Side-chain changes in a minibinder against EF-hand calcium-binding domain-containing protein 1

The target was EF-hand calcium-binding domain-containing protein 1 from Caerostris; the sequence used may represent a single domain.

Target sequence: MSILKEYMNDLEFIDAAIFSEILHNSLGFLNDFSIKRVFYAADVHKNRRITREDFIRVLSVMLRGTLKEKIKLCFTCFDISDNLELTREDVIFLLLEAVSEPPTKDATTDALRDLVEMIFTKMDEDGDGVITIEEFEKVCIKDWTLMEMFGECLPDYRVSSFAFEDVCSHVKYEFIGFVVYH

Starting binder sequence: DRDPEELQEEFDKKLKSLIELAKGAREADNDDEVDLAFERVGYLLRDFREQREEARRRRRRDDRDDDDDR

Predicted starting complex, target first:
């Protein structure tokens, strides 16, 4: 199969590798785990390929979305178990990824365990041991700085609207050339 | 340029301090101080992650410069 055939097929869909190059080079993402979670959130059909339209949609949320849209994106990134709930185990895993090197279960400190209990006391309204999207939204609407508490999900707030239009143009028309040259 | 172990140690110390503050506020039934401590934890987590990513970017840049000098 020729290289040109591969590029033509990839032009209809964006896989994780191409997605990672764009987020890293154009949006300043540096954390590979975070990029994988955003790709998962954008992958609506869960087939490890997203359409250009899906990619532009997730970019629009990240760069121009309402507070609620951004909160929902972050929650989807954090929902490791893909069950619309955050368990204590999910939150511990996310925090270890964020603050430990290496992020193993053995690195869990007493302070980190206490933080997890504080989080659940604040967000788990009915005390059933999970945090729903509604509970997460309620907290983050009051304090938007908490929506990325468990990890990087959004570009740095200093990313300009110029970057958004530049990335969107390359995805629609000249995606392969831009990514390959970087 | 900050040592990664030093950054981690400073973060751990700050986190422990904020958690103890939040526990004290909760024992005193002071919901506003609990909320403030929780907000400060959120900022601490963000600041630590940003400092780690910046140090990682600087280290990558230094590695490229060393290769170019050869």
């Amino acid at each position: 199969m020729s290289i040109l055939k591969e590029y033509m097929n990839d032009l209809e869909f964006i896989d994780a590798a191409i997605f990672s190059e764009i987020l890293h080079n154009s949006l300043g993402f540096l954390n590979d785990f975070s990029i994988k979670r955003v790709f998962y959130a954008a992958d609506v059909h869960k087939n490890r390929r997203i359409t250009r339209e899906d990619f532009i949609r997730v970019l629009s949320v990240m760069l121009r979305g309402t507070l609620k849209e951004k909160i929902k994106l972050c929650f989807t990134c954090f929902d490791i178990s893909d069950n619309l709930e955050l368990t204590r185990e999910d939150v511990i895993f996310l925090l270890l990824e964020a603050v430990s090197e290496p992020p193993t279960k053995d690195a869990t400190t007493d302070a980190l365990r206490d933080l997890v209990e504080m989080i659940f006391t604040k967000m788990d309204e009915d005390g059933d041991g999970v945090i729903t999207i509604e509970e997460f939204e309620k907290v983050c609407i009051k304090d938007w700085t908490l929506m990325e508490m468990f990890g990087e999900c959004l570009p740095d707030y200093r990313v300009s609207s110029f970057a958004f239009e530049d990335v969107c143009s390359h995805v629609k028309y000249e995606f392969i050339g831009f990514v390959v040259y970087h | 340029d900050r040592d990664p172990e030093e950054l981690q140690e400073e973060f751990d110390k700050k986190l422990k301090s904020l958690i103890e503050l939040a526990k004290g506020a909760r024992e005193a039934d002071n919901d506003d101080e609990v909320d403030l401590a929780f907000e400060r934890v959120g900022y601490l987590l963000r600041d630590f992650r940003e400092q780690r990513e910046e140090a990682r970017r600087r280290r990558r840049r230094d590695d490229r410069d060393d290769d170019d000098d050869r």

The site was largely helical. It comprised the target's Leu94 to Val99, Ala107 to Lys122 and Thr145 to Phe150, bordered by loops bearing Leu30, Asn31 and Glu101. The 70-residue minibinder laid two helices across this surface. Nothing was measured experimentally: all structures and binding effects were computational predictions. Every change was made to the binder, and each design was built on and compared with the best so far, termed the template.

1. The predicted binding outcome for p.Arg26Ser with p.Glu53Tyr was a wash, and the starting template was retained. In helix 1, Arg26 had rested against the target's Thr121, whereas the shorter serine made no lasting contact. In helix 2, Tyr53 lay against the target's Leu30 and Asn31, as glutamate had. Both positions appeared tolerant, although opposing effects could have cancelled.

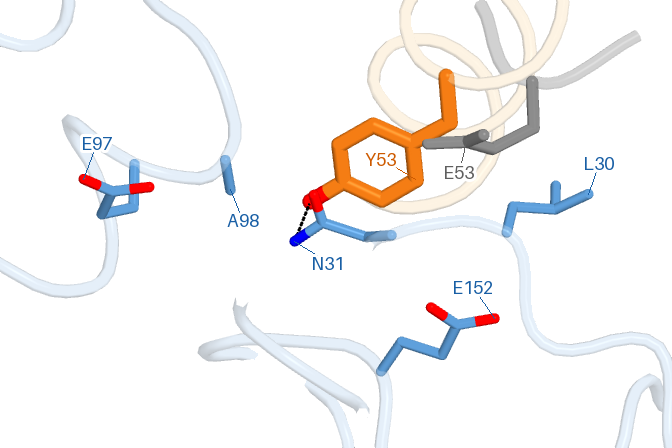
The p.Glu53Tyr change near target Leu30 and Asn31, with the old side chain in gray, the new in orange and target residues in blue. These views use one predicted model apiece and draw its polar contacts as dashes; only those that persist from model to model count as bonds in the text.

2. With p.Arg52Trp, the modelled complex seemed more loosely bound. Arg52, in helix 2, had hydrogen-bonded to the backbone of the target's Ala98 and formed a salt bridge with its Glu101. Tryptophan lay across Val99, Ser100 and Glu101 but kept neither polar interaction, suggesting that this acidic edge valued charge and hydrogen bonding above aromatic surface.

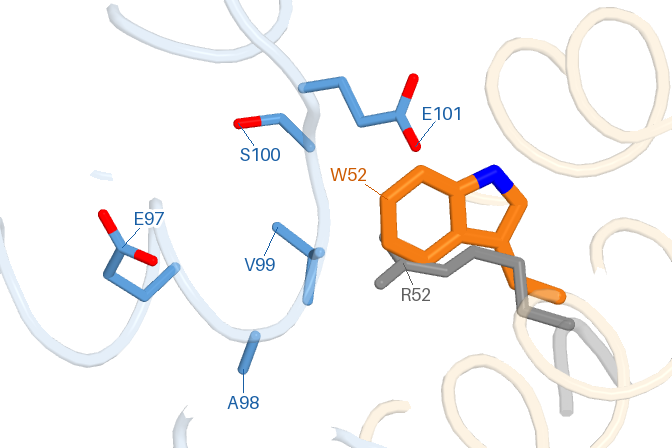
The p.Arg52Trp change beside target residues Glu97 to Glu101.

3. Applied to this binder, p.Phe38Glu was predicted to be severely detrimental to binding. Phe38, in helix 2, had nestled among the target's Met118, Ile119, Lys122, Leu146 and Met149. The glutamate design could not be placed reliably on the target, so its contacts were unknown. Burying a carboxylate in this mostly hydrophobic pocket was probably too costly, even with a lysine nearby.

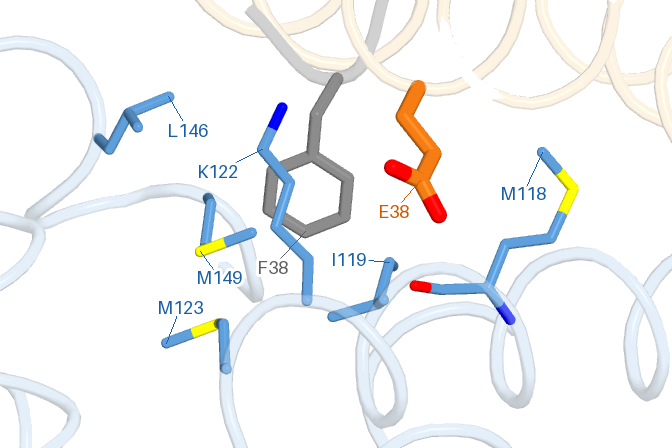
The p.Phe38Glu change with target Met118, Ile119, Lys122, Leu146 and Met149.

4. With p.Arg49Trp installed, the design was expected to be an inferior binder. From helix 2, Arg49 had touched the target's Ala98 and Gly151 and hydrogen-bonded to the backbone of Glu148 and Met149. Tryptophan met Ala98 and Glu152 without those bonds, and helix 1 also lost contacts, including the hydrogen bond from Gln8 to the target's Val99. A rigid indole presumably could not replace a guanidinium group reaching toward backbone carbonyls.

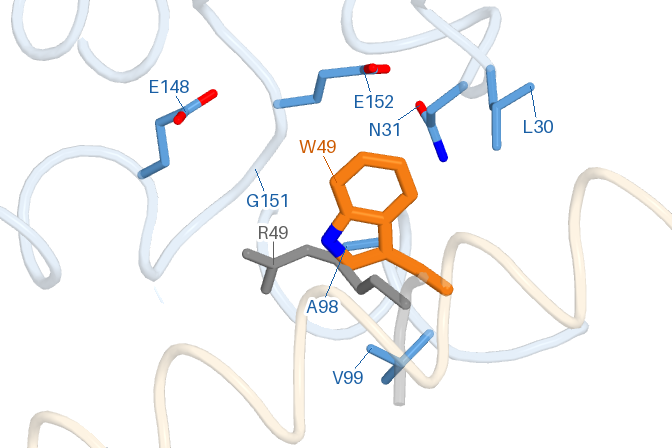
The p.Arg49Trp change with target Ala98, Glu148, Gly151 and Glu152.

5. Relative to the template, p.Gly42Thr was a predicted gain. Gly42, in helix 2, had made no consistent contact, whereas threonine sat against the target's Met149, plausibly filling a gap. Elsewhere, the binder's Glu9 gained a salt bridge to the target's Lys105, Asp12 a hydrogen bond to Thr108, and Arg52 a contact with Val99, so the benefit may not have been wholly local. This design became the template.

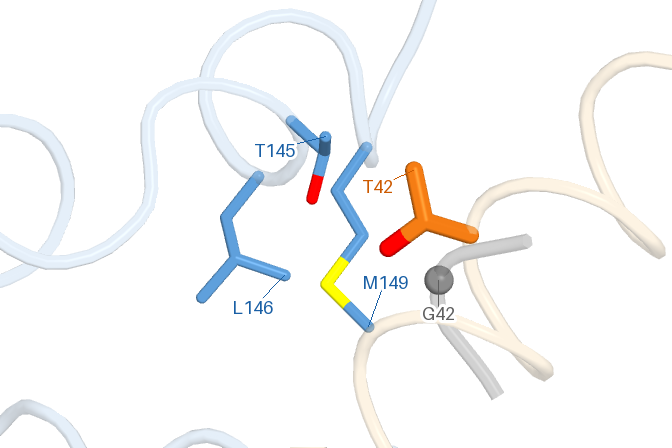
The p.Gly42Thr change facing target Thr145, Leu146 and Met149.

6. With p.Lys16Tyr, the complex seemed about as tightly bound in the prediction, and the change was not kept. Lys16, in helix 1, had not engaged the target persistently. Tyrosine hydrogen-bonded to the backbone of the target's Ala107 and leaned on Ala111. These additions brought no evident benefit, perhaps because they lay at the exposed rim, where water competes.

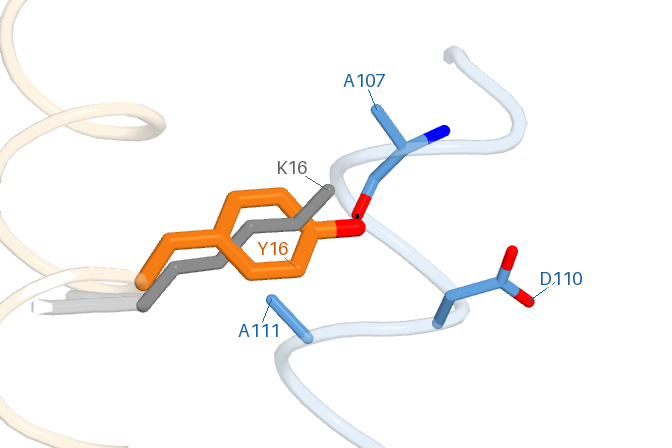
The p.Lys16Tyr change near target Ala107, Asp110 and Ala111.

7. Together, p.Tyr43Phe and p.Glu53Gln were predicted to be roughly neutral for binding, leaving the template unchanged. In helix 2, Tyr43 had only grazed the target's Thr145, and phenylalanine met it more fully. Gln53 stayed against the target's Leu30 but gave up the contact and hydrogen bond that glutamate had made with Asn31. Neither the hydroxyl nor the negative charge appeared essential, though the changes were not separated.

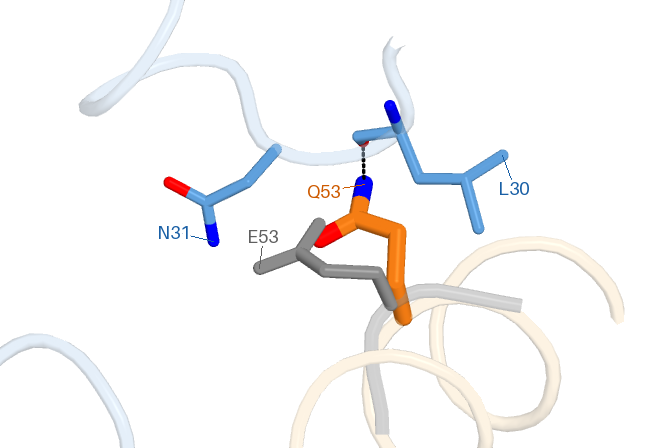
The p.Glu53Gln change beside target Leu30 and Asn31.

8. Carrying p.Arg49Lys, the design was expected to prove a poorer binder. Lysine preserved the charge and the contact with the target's Ala98, but no longer reached Gly151. The binder's Thr42 also parted from the target's Met149, and Arg52 lost a hydrogen bond to the Glu97 backbone. Taken with the tryptophan result, this suggested that position 49 depended on arginine's reach and broad hydrogen-bonding head, beyond charge or bulk alone.

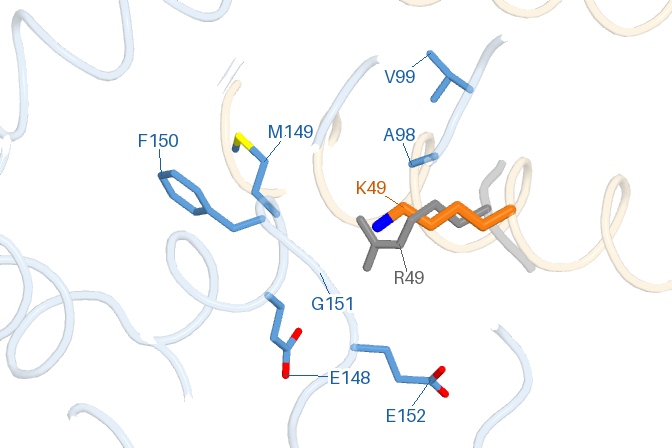
The p.Arg49Lys change with target Ala98, Val99 and Glu148 to Glu152.

9. The computed outcome for p.Arg57Glu was essentially a draw, and the template stood. Arg57, far along helix 2, had touched the target's His24 and Leu30, hydrogen-bonded to the Leu30 backbone and formed a salt bridge with Asp32. Glutamate maintained none of these interactions. The contacts did not explain such tolerance, though this end of the helix may simply have contributed little.

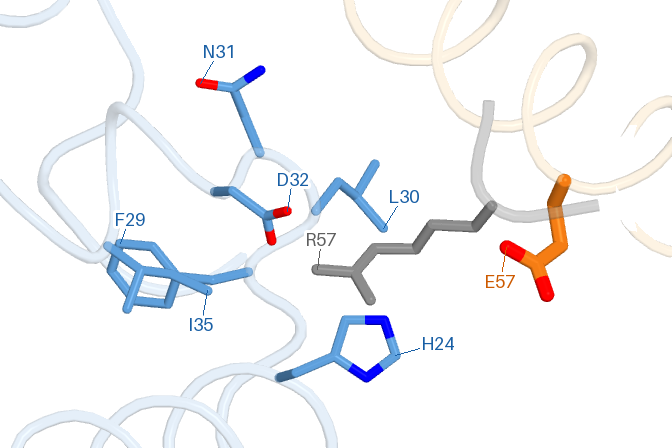
The p.Arg57Glu change near target His24, Leu30 and Asp32.

10. With p.Arg46Gly, the predicted complex appeared less tightly bound. In the template, Arg46 of helix 2 had only brushed the target's Thr145 and Glu148, and glycine lost even that. The binder's Gln8, Glu9 and Arg49 also lost their respective interactions with the target's Val99, Lys105 and Gly151. Glycine may have destabilized the helix, and removing a positive charge near Glu148 may have added to the cost.

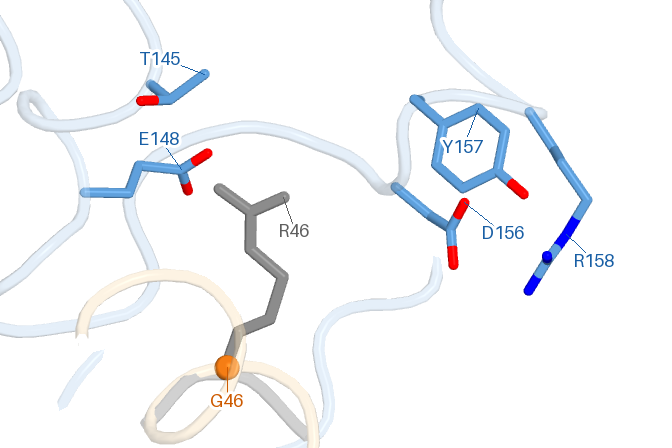
The p.Arg46Gly change near target Thr145 and Glu148.

11. In this binder, p.Val41Glu was predicted to be highly damaging to binding. Val41, in helix 2, had rested on the target's Leu115, and with glutamate no dependable arrangement of the complex emerged. The valine's modest contact probably understated its importance, since a charge here would face a nonpolar surface with little to compensate for lost water.

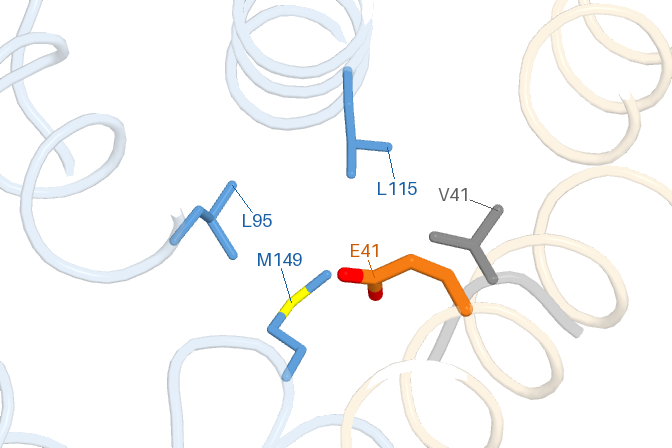
The p.Val41Glu change with target Leu95, Leu115 and Met149.

12. With p.Phe38Trp in place, the design was expected to be a far inferior binder. The template's phenylalanine had fitted against the target's Met118, Ile119, Lys122 and Met149, while the position of the tryptophan design remained uncertain. As both glutamate and a larger aromatic fared badly, the pocket seemed to select for shape as well as hydrophobicity.

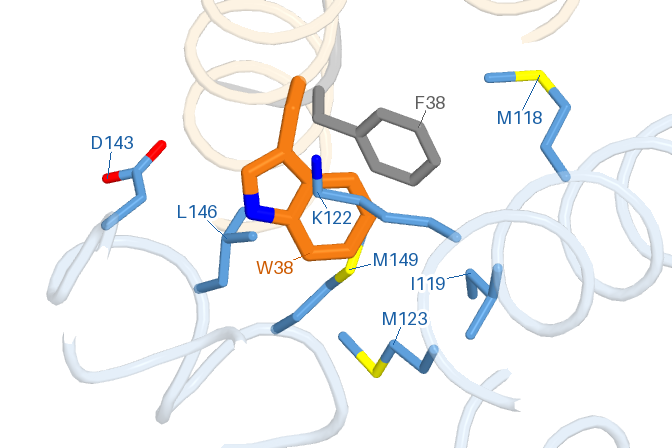
The p.Phe38Trp change, overlaid on the template's pose, with target Met118, Ile119, Lys122 and Met149.

13. Against the template, p.Asp35Asn with p.Phe38Trp amounted to a large predicted loss. Asp35, in helix 2, had formed a salt bridge with the target's Lys122, which neutral asparagine scarcely reached. Trp38 retained the phenylalanine's partners and added the target's Leu115, but the binder's Thr42 lost contact with Met149, possibly through crowding. Tryptophan alone had already been very unfavorable, so the cost of losing the salt bridge could not be judged.

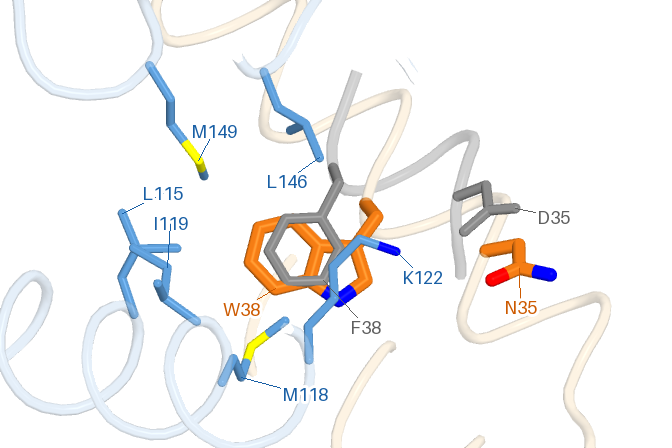
The p.Phe38Trp and p.Asp35Asn changes with target Leu115, Met118, Ile119, Lys122 and Met149.

14. With p.Gln8Arg and p.Leu45Phe, the modelled complex seemed more tightly bound. In helix 1, Arg8 kept glutamine's hydrogen bond to the backbone of the target's Val99, lay against that residue and also bonded to the Ala107 backbone. In helix 2, Leu45 had contacted only the target's Met149, whereas phenylalanine also reached Leu95, Ala98, Leu112 and Leu115. The binder's Glu9 and Asp12 lost their polar links, and Phe38 its contact with Met149. Fuller hydrophobic packing and added backbone bonding were both plausible causes, and neither change was tested alone. Both were carried into the new template.

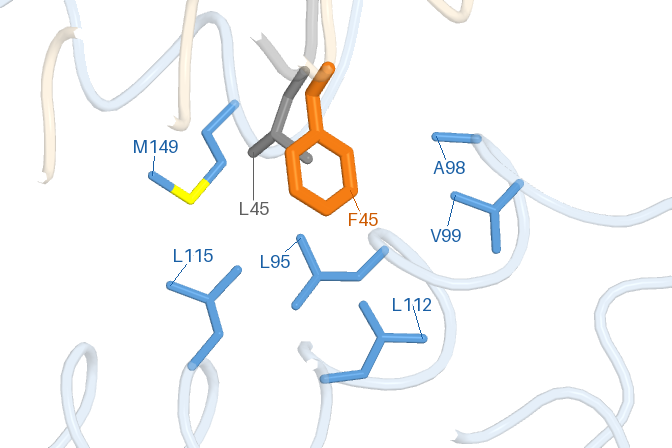
The p.Leu45Phe change among target Leu95, Ala98, Leu112, Leu115 and Met149.

15. Applied alone, p.Glu53Tyr was predicted to be about neutral for binding and was not adopted. Tyrosine preserved glutamate's contacts with the target's Leu30 and Asn31, including the hydrogen bond to Asn31, and added a bond to Glu97. The similar showing of glutamate, glutamine and tyrosine across these designs suggested a permissive position at the margin of the site.

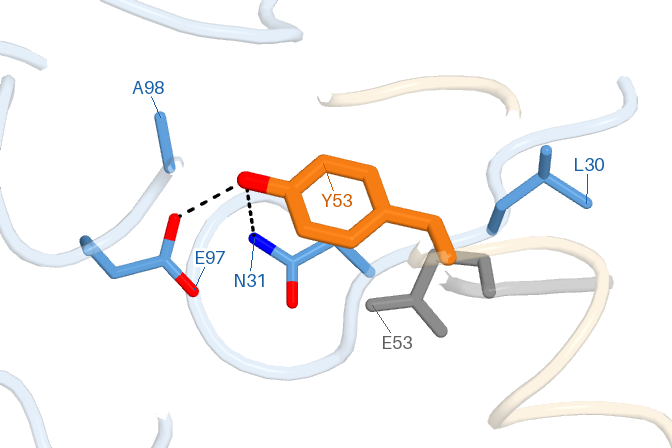
The p.Glu53Tyr change with target Leu30, Asn31, Glu97 and Ala98.

The best design overall was design 14, carrying p.Gln8Arg, p.Gly42Thr and p.Leu45Phe. It was predicted to bind far better than the starting binder, and its interface was modelled with confidence.

Final binder sequence: DRDPEELREEFDKKLKSLIELAKGAREADNDDEVDLAFERVTYLFRDFREQREEARRRRRRDDRDDDDDR

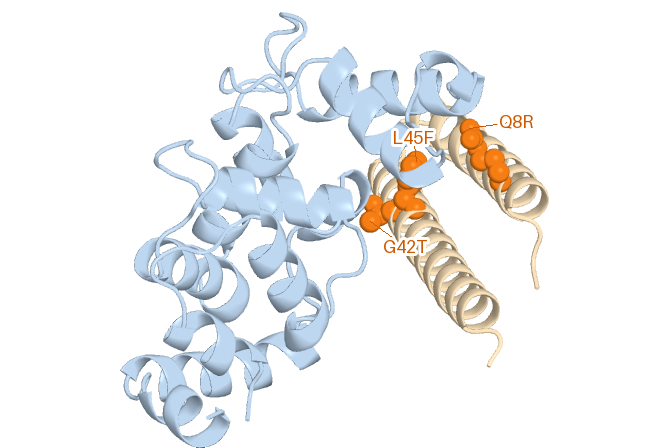
The whole final complex, with the target in pale blue, the binder in pale orange and side chains differing from the start as orange spheres.

For this target, the predictions favored a closely fitted, uncharged core on binder helix 2: phenylalanine at 38 against the target's Met118 and Ile119, a small hydrophobic residue such as valine at 41 against Leu115, and threonine rather than glycine at 42 against Met149. Phenylalanine at 45, reaching the target's Leu95 and Leu112, was favored jointly with arginine at 8 in helix 1. The binder's Phe11, Leu15, Ile19 and Phe48 extended the nonpolar face but were never varied.

Around that core, the predictions favored arginine at binder positions 46, 49 and 52, facing the target's Glu148, Glu101 and accessible backbone carbonyls. They argued against glutamate at 38 or 41, tryptophan at 38, 49 or 52, lysine at 49 and glycine at 46. Binder positions 16, 53 and 57, and less certainly 26 and 43, tolerated the changes tried, and extra contacts there brought no predicted advantage.